Changes to a minibinder against a bacterial aspartyl protease family protein

The target, a bacterial aspartyl protease family protein: MSVTIEQNAGKALVAQGKAVPPPQVGFALIDTGASNSCIDEQAAQKLGLPVIDQGFMLSATHEKVACNIYPVLITTPIMNFNVPRAMGASLAAHGLVAIVGRDVLQRCNFFYNGLTGEFTLSV

The starting minibinder: NRRILRVRRIGDEDDDDPDVVTFLYEVEHIIIEDDGTVKKRTTQFKAKIPKALAERYRNLVVVPVSPPQ

The predicted pose of the binder on its target:
């Protein structure tokens, strides 16, 4: 079991006198094929994340599908990914709680060695 | 300050659950201070990952999701 590191995730809520919702745990995929990072829609709802905008994503058939936009902090044992505009998507069927896409990775150098499974991420 | 993280999967272990694999990761933290000083630290962590997911996605990271700041 990974250790959950929850630092400052609820600072704004605590400053407003609100309870911090429990974290949603699961798996994230680092995906250079994704233009936008995503959060599982039900996980976003359980967290009580505000819907800050509406957006669209392309389905596998290249149809536009409307989605909510959520502000998310993805906390991992390696680093935290701050995703101000994550797209709500149905990810649980794929075994995921989040996808980290190029909106995050464009601020990083990302190297993936397909021969060893090693990767480098620098910010 | 700049931070470089190098993550390597340096091993795996069988889990008591036959549908789970435990990956061992090494993380090298390279911190470049504003004055150009370079500091390095190495840490390790383990991640328990379902085998079906590990086969599908080689770069999986276990992610707790938290409210935004």
């Amino acid at each position: 079991m990974s250790v959950t590191i929850e630092q400052n995730a609820g600072k704004a809520l605590v400053a407003q006198g609100k309870a911090v919702p429990p974290p949603q745990v699961g798996f994230a995929l680092i995906d250079t094929g994704a233009s936008n990072s995503c959060i599982d829609e039900q996980a976003a709802q359980k967290l009580g994340l505000p819907v800050i905008d509406q957006g669209f994503m392309l389905s596998a058939t290249h149809e536009k599908v409307a989605c909510n936009i959520y502000p998310v902090l993805i906390t991992t044992p390696i680093m935290n990914f701050n995703v101000p505009r994550a797209m709500g998507a149905s990810l649980a069927a794929h075994g995921l709680v989040a996808i980290v896409g190029r909106d995050v990775l464009q601020r990083c150098n990302f190297f993936y060695n397909g021969l060893t499974g090693e990767f480098t991420l620098s910010v | 300050n700049r931070r470089i993280l190098r993550v390597r999967r340096i091993g795996d272990e069988d889990d008591d659950d036959p549908d789970v694999v435990t990956f061992l990761y090494e993380v090298e933290h390279i911190i470049i201070e504003d004055d150009g000083t370079v500091k390095k630290r190495t840490t390790q962590f383990k991640a328990k990952i379902p085998k079906a997911l590990a086969e599908r996605y080689r770069n999986l990271v276990v992610v707790p999701v938290s409210p935004p700041q």

All structures and effects on binding here are a prediction model's best guesses, not measured results.

1. Q: Is binding gained or reduced with L5D + L53M + Y57Q? A: Reduced, by prediction, so the template (the best design so far) remains the starting binder. There, Leu5 packs against target Ile78 and Met79, Leu53 against target Phe27 and Gly95, and Tyr57 against target Leu29. The mutant cannot be placed confidently. Charged Asp and polar Gln plausibly suit these greasy partners poorly, but no single change can be blamed.

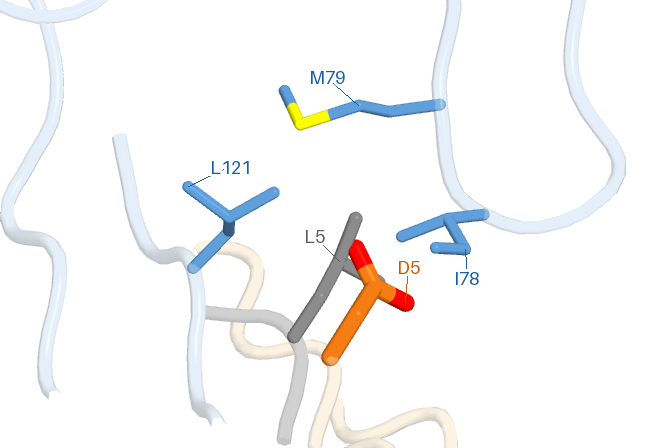
L5D beside target Ile78, Met79 and Leu121, with the old side chain gray, the new one orange and target residues blue. In every panel, a dashed line is a polar contact in that particular model; the text counts only contacts that most of the models share.

2. Q: Does R8N compromise recognition of the target? A: No, predicted recognition is essentially unaffected, and the template stays. Binder Arg8, on the first strand, rests against target Glu118. Asn is shorter and uncharged, and its placement is uncertain; the positive charge seems to contribute little at this stage.

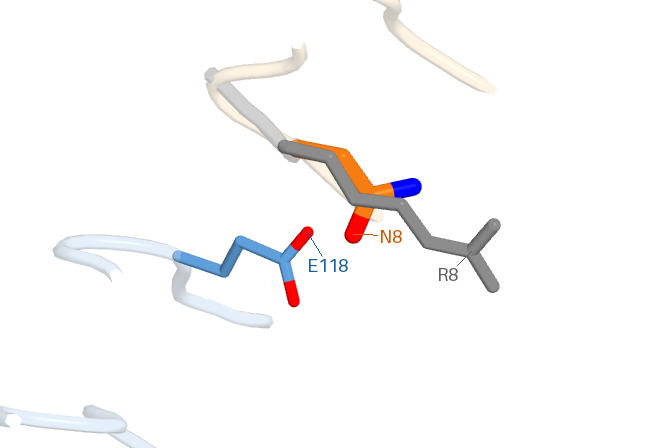
R8N beside target Glu118.

3. Q: Might you tell me if I49Y + R58H + P68Y makes this a weaker binder? A: Not weaker, just about equivalent in the model, so the template stands. Binder Ile49 packs against target Phe27, Arg58 grazes target Tyr112, and Pro68 has no consistent partner. The mutant's pose is unreliable, so nothing shows the new aromatic rings finding a place.

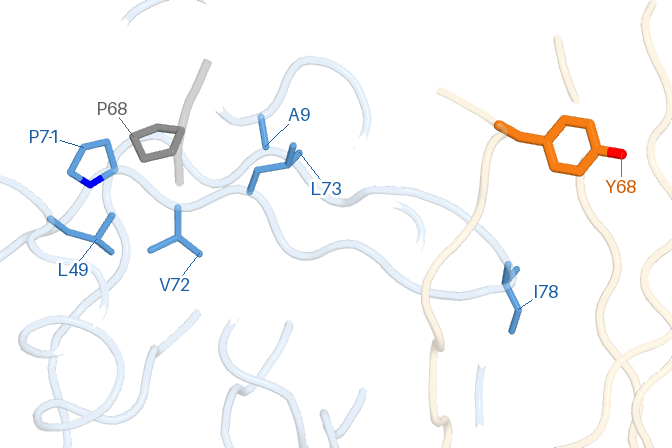
P68Y, laid onto the template's pose, near target Pro71, Val72 and Leu73.

4. Q: Would you kindly tell me whether S66A is a gain or a loss for binding? A: Seemingly a wash, as predicted, and it is not kept. Ser66, on the binder's fourth strand, only brushes target Thr75. Ala66 packs against target Met1 and forms a backbone hydrogen bond with it, while binder Val65 gains target Gly26, Phe27 and Ala28. These new contacts bring no evident advantage.

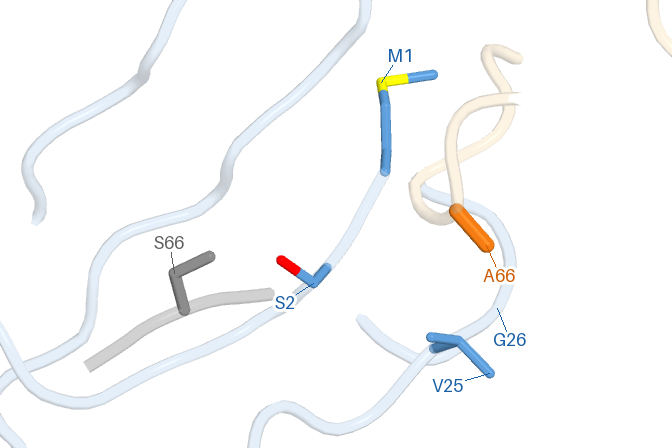
S66A, with the old binder laid onto the new pose, near target Met1, Ser2, Val25 and Gly26.

5. Q: Does Y25F + F45Y + P67A bind more tightly or more loosely than the template? A: Neither; it is expected to bind about as well, and the template stays. Binder Tyr25 and Pro67 lack steady target contacts, while Phe45 lies against target Pro77 and Ile78. The aromatic swaps only remove or add a hydroxyl, which may explain their mildness, though the model cannot settle on a pose.

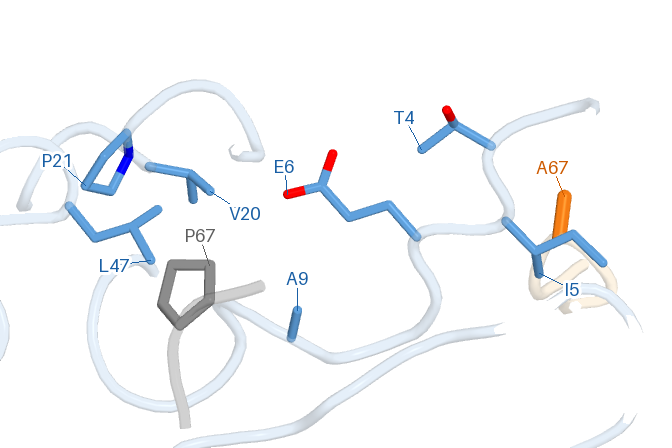
P67A, laid onto the template's pose, near target Thr4, Ile5, Glu6 and Leu47.

6. Q: Suppose N59M were present. Would this become a poorer binder? A: No, it is predicted to be about as good as before, and is set aside. Asn59, in the loop after the binder's helix, hardly reaches target Tyr112. Met offers a longer, hydrophobic side chain, but no dependable pose shows it being used.

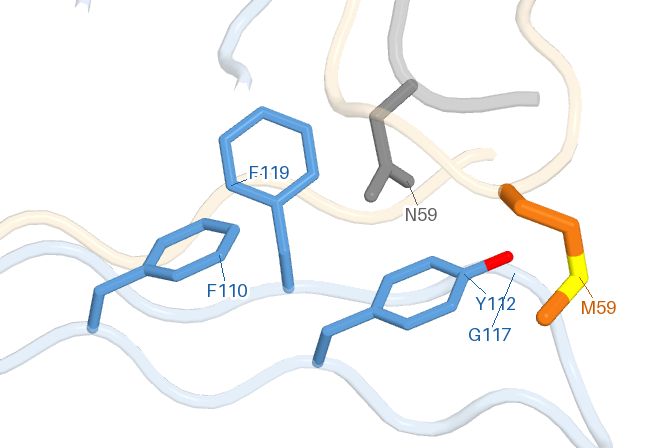
N59M, laid onto the template's pose, near target Phe110, Tyr112 and Phe119.

7. Q: Is binding gained or reduced with F45Y alone? A: Neither; predicted binding is about unchanged, as is the template. Phe45, on the binder's third strand, meets target Pro77 and Ile78. Tyr's contacts are uncertain, but it keeps the ring, and both mutants carrying it suggest that the hydroxyl matters little here.

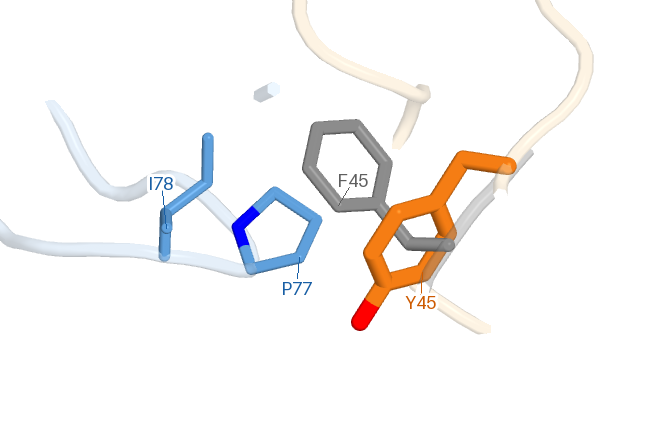
F45Y beside target Pro77 and Ile78.

8. Q: Does R58A compromise recognition of the target? A: No, modelled recognition is much the same, and the template holds. Arg58, in the binder's helix, only skims target Tyr112. Although the mutant has no trustworthy pose, the neutral results with Ala and, earlier, His suggest that this template gets little from the arginine.

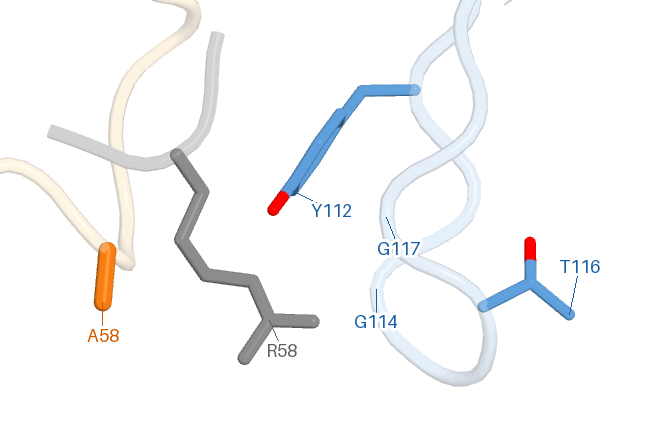
R58A near target Tyr112, Gly114, Thr116 and Gly117.

9. Q: I was wondering whether P64V makes this a weaker binder. A: Not weaker; much stronger, in fact, by prediction, and this mutant becomes the template. Pro64, on the binder's fourth strand, scarcely touches target Thr76. Val64 packs against target Leu13 and Val14 and forms a backbone hydrogen bond with target Thr75. Proline lacks an amide hydrogen, whereas valine has one and favors strands, which probably lets this segment pair with the target. The pose shifts: binder Arg3 gains target Ile78, Leu5 gains target Pro77, and Arg6 forms a salt bridge with target Glu118. Binder Pro50 and Leu53 leave target Phe27, and Leu53 also leaves target Gly95.

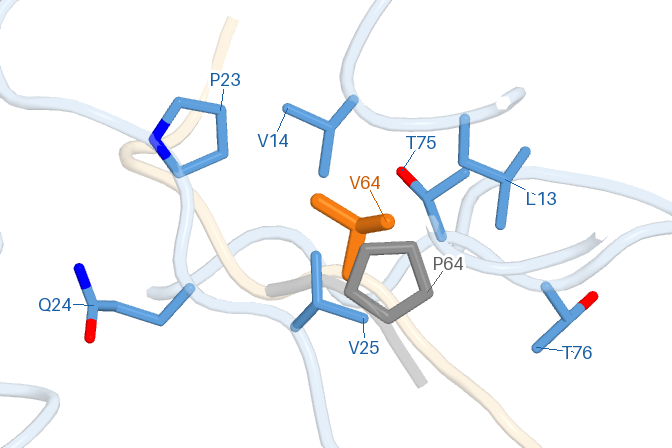
P64V near target Leu13, Val14, Thr75 and Thr76.

10. Q: In your view, is R8L + K46S + V63I a gain or a loss for binding? A: Seemingly a large loss, going by the prediction, so the P64V template stays. Binder Leu8 still touches target Glu118, without Arg's complementary charge. Ser46 loses Lys46's faint contacts with target Glu6 and Phe27. Ile63 keeps Val63's backbone bond to target Gly26 and packing on Ala28 and Ile74, adding Val97. Elsewhere, binder Arg3, His29 and Phe45 lose contacts with target Ile78, Pro77 and Phe27, respectively, while other residues gain some. Crowding at binder position 63 or the lost charges could be responsible, but the changes are not separated.

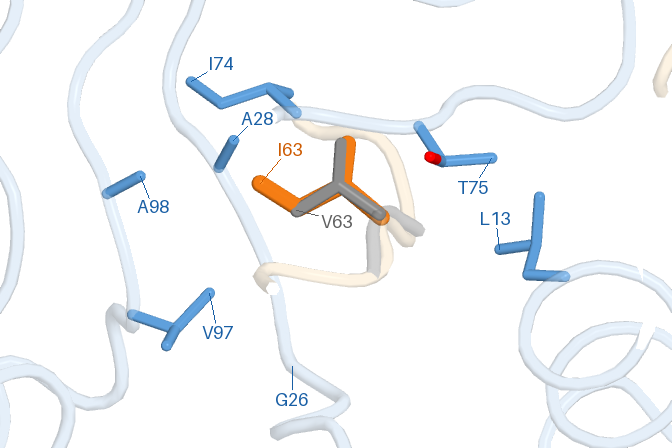
V63I near target Gly26, Ala28, Ile74 and Val97.

11. Q: Would you be so kind as to say whether A47Y + Y57W + N59I binds more tightly or more loosely than the template? A: Far more loosely, the model predicts, and it is dropped. Binder Tyr47 touches target Phe27, as Ala did. Trp57 retains Tyr57's contacts with target His94 and Leu96 and adds Leu29. Ile59 retains Asn59's contacts with target Ile30, Tyr112 and Phe119 and adds Phe110. These local contacts do not explain the loss. Farther off, binder Arg3 loses target Ile78 and Val123, and Ile4 loses target Ser122, so the added bulk may unseat the first strand.

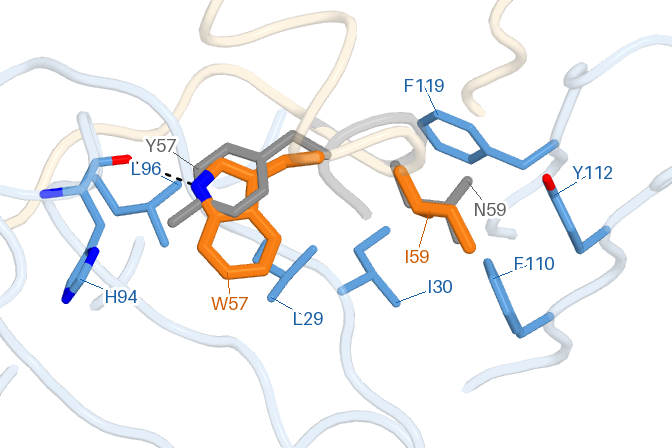
N59I and Y57W near target Leu29, Ile30, His94, Leu96, Phe110, Tyr112 and Phe119.

12. Q: Suppose L53A + N59W + V62P were present. Would this become a poorer binder? A: No, a better one by prediction, and it becomes the template. Binder Leu53 has no steady partner, and Ala53 just brushes target Met1. Trp59 keeps the backbone bond to target Ile30 and the packing on Ile30, Tyr112 and Phe119, and also reaches Thr32 and Phe110. Pro62 lies against target Phe27, as Val did. Binder Phe45 gains target Ile5 and Gln7, Arg6 gains target Thr120, and Ala47 loses target Phe27. A broad indole plausibly suits the aromatic patch, though the credit belongs to the three changes together.

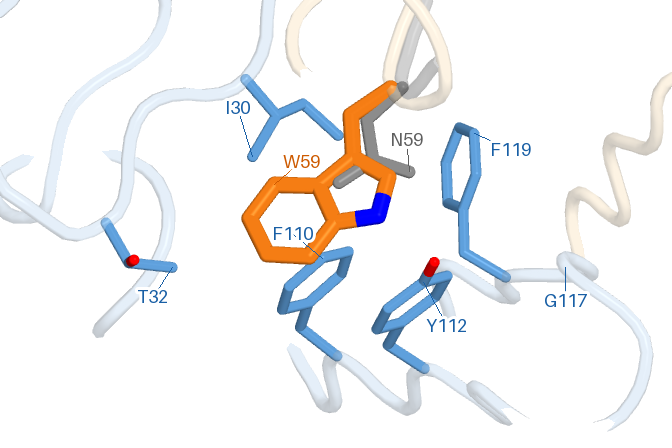
N59W near target Ile30, Thr32, Phe110, Tyr112 and Phe119.

13. Q: Is binding gained or reduced with L60I? A: Greatly reduced, in the model, and the template keeps Leu. On the binder's fourth strand, Leu60 packs against target Leu29; Ile60 meets target Phe27 and Leu96 instead. The pose shifts, with binder Leu5 and Val7 gaining target Ile78 while Arg3 and Ile4 lose their hold on target Ile78, Val123 and Ser122. Both side chains are equally large, so Ile's branching next to the backbone is the likely problem.

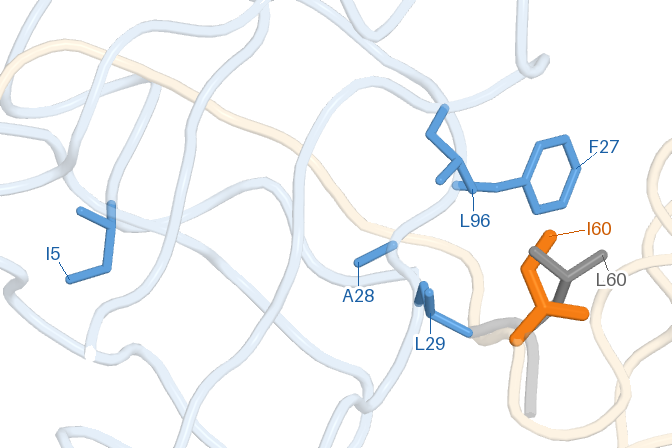
L60I near target Phe27, Leu29 and Leu96.

14. Q: Does I49F + W59L + P68A compromise recognition of the target? A: Yes, predicted recognition is severely compromised, and the template stays. Binder Phe49 packs against target Phe27, where Ile49 only grazes target Val3. Leu59 keeps the backbone bond and the aromatic neighbors but loses packing on target Ile30 and Thr32. Ala68 retains Pro68's contacts with target Pro71 and Val72 and adds a backbone bond to Pro71. The pose shifts, and binder Arg3 and Ile4 again lose their contacts. Leu may underfill the space Trp occupies, but that change is not isolated.

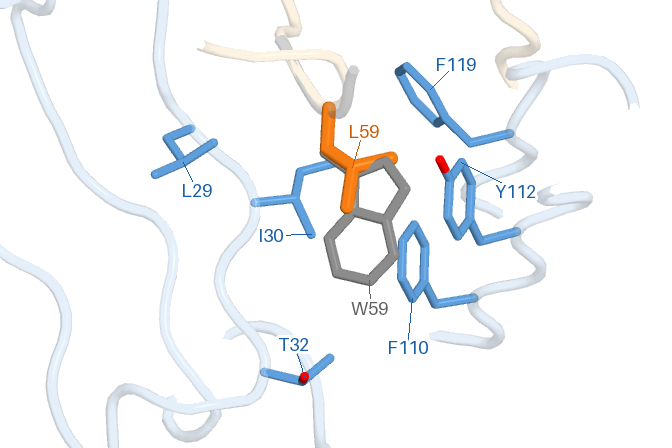
W59L near target Ile30, Thr32, Phe110, Tyr112 and Phe119.

15. Q: Might you tell me if R3M makes this a weaker binder? A: Yes, a weaker one by prediction, so Arg stays. Binder Arg3 packs against target Ile78 and forms a backbone hydrogen bond with target Val123; Met3 merely grazes Val123. Binder Leu5 trades target Pro77 for Ile78, and Arg6 loses its salt bridge to target Glu118. New contacts from binder Tyr25 and Ala47 to target Phe27 do not make up for this. Arginine appears to help seat the whole first strand.

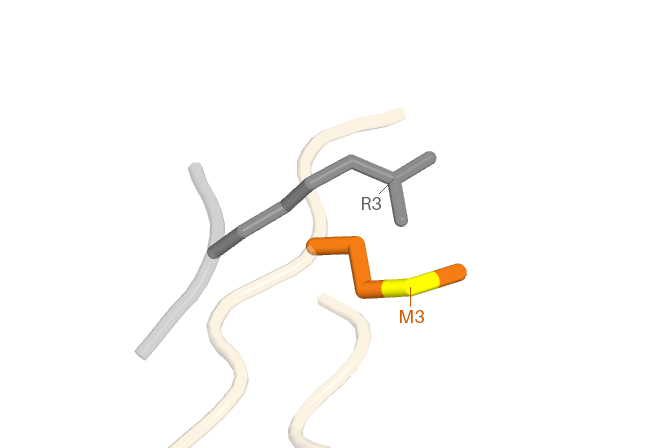
R3M, with the old binder laid onto the new pose and no target residue close enough to draw.

16. Q: Would you kindly tell me whether I49V + A53Y + P67A is a gain or a loss for binding? A: Seemingly a loss, as computed, and it is not adopted. Binder Val49 gives up Ile49's light touch on target Val3. Tyr53 packs against target His94, whereas Ala53 brushes target Met1. Ala67 only skims target Leu47, Leu49 and Leu73, losing Pro67's packing on Leu49. Despite some added packing elsewhere, binder Lys46 and Lys48 lose their backbone bonds to target Glu6 and Thr4. That unpairing of the third strand may be the cost, whichever change causes it.

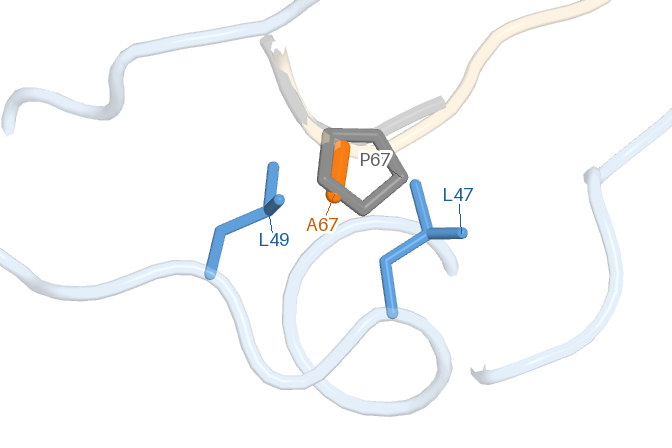
P67A near target Leu47 and Leu49.

17. Q: Does V61K bind more tightly or more loosely than the template? A: Much more loosely, unfortunately, according to the model, so Val is retained. Val61, on the binder's fourth strand, forms a backbone hydrogen bond with target Ala28 and packs against target Ile30. With Lys, no convincing pose emerges. A long, charged side chain probably cannot be accommodated at this hydrophobic site.

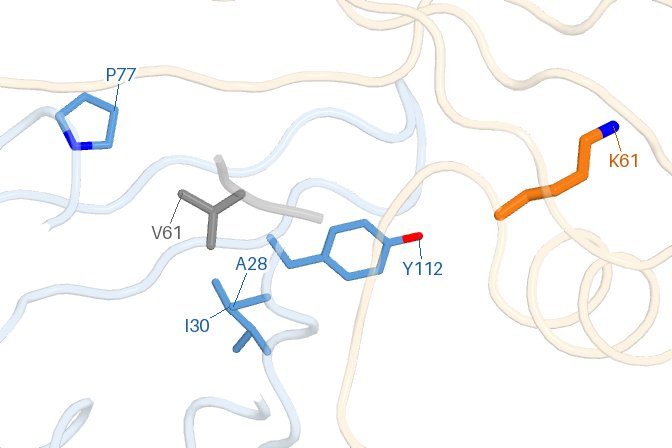
V61K, laid onto the template's pose, near target Ala28, Ile30, Pro77 and Tyr112.

18. Q: Suppose K48N were present. Would this become a poorer binder? A: No, it is expected to be about as good as before, and the template stays. Binder Asn48 keeps Lys48's backbone hydrogen bond with target Thr4 and also packs against that residue. The position seems to contribute mainly through its backbone, which either side chain allows.

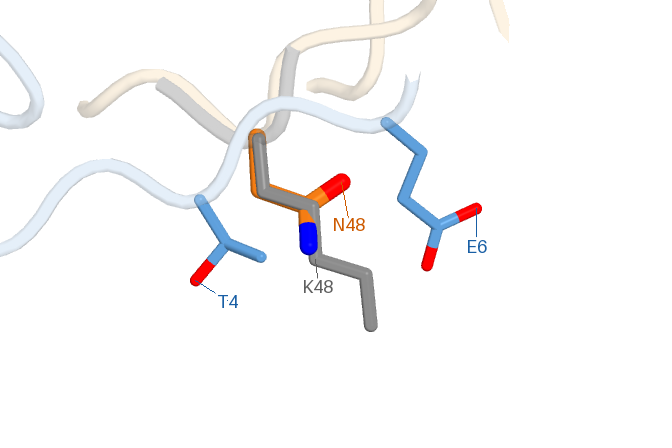
K48N near target Thr4 and Glu6.

The best design overall carries L53A + N59W + V62P + P64V. It is predicted to bind far better than the starting binder, with a confidently modelled interface.

Its sequence: NRRILRVRRIGDEDDDDPDVVTFLYEVEHIIIEDDGTVKKRTTQFKAKIPKAAAERYRWLVPVVVSPPQ

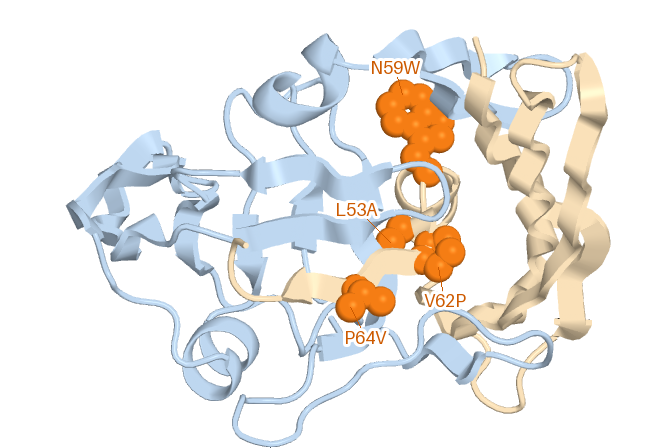
The final complex, with the target pale blue, the binder pale orange and the side chains that differ from the start as orange spheres.

The predictions favor a binder that pairs its strands with the target's backbone and covers the adjoining hydrophobic surface. Binder residues 59 to 66 form the longest such stretch, bonding to target Ile30, Ala28, Gly26, Gln24, Thr75 and Leu73. Here the model prefers strand-forming Val over Pro at position 64, Leu at 60 against target Leu29, and a compact hydrophobic residue at 61 against target Ile30. Trp59, covering target Phe110, Tyr112 and Phe119, is favored as part of a set with Ala53 and Pro62. Binder Val63 and Val65 pack against target Ile74, and Tyr57 against target Leu29 and Leu96.

On the binder's first strand, the predictions favor Arg3 beside target Ile78 and Val123, with hydrophobic Leu5 and Val7 paired to target Leu121 and Phe119, and Arg6 bridging to target Glu118. On its third strand, positions 46 and 48 pair with target Glu6 and Thr4, and 48 accepts either Lys or Asn.

The model argues against Pro at binder position 64, Ile at 60, Lys at 61 and Met at 3. It also disfavors combinations that add local packing while loosening the first or third strand.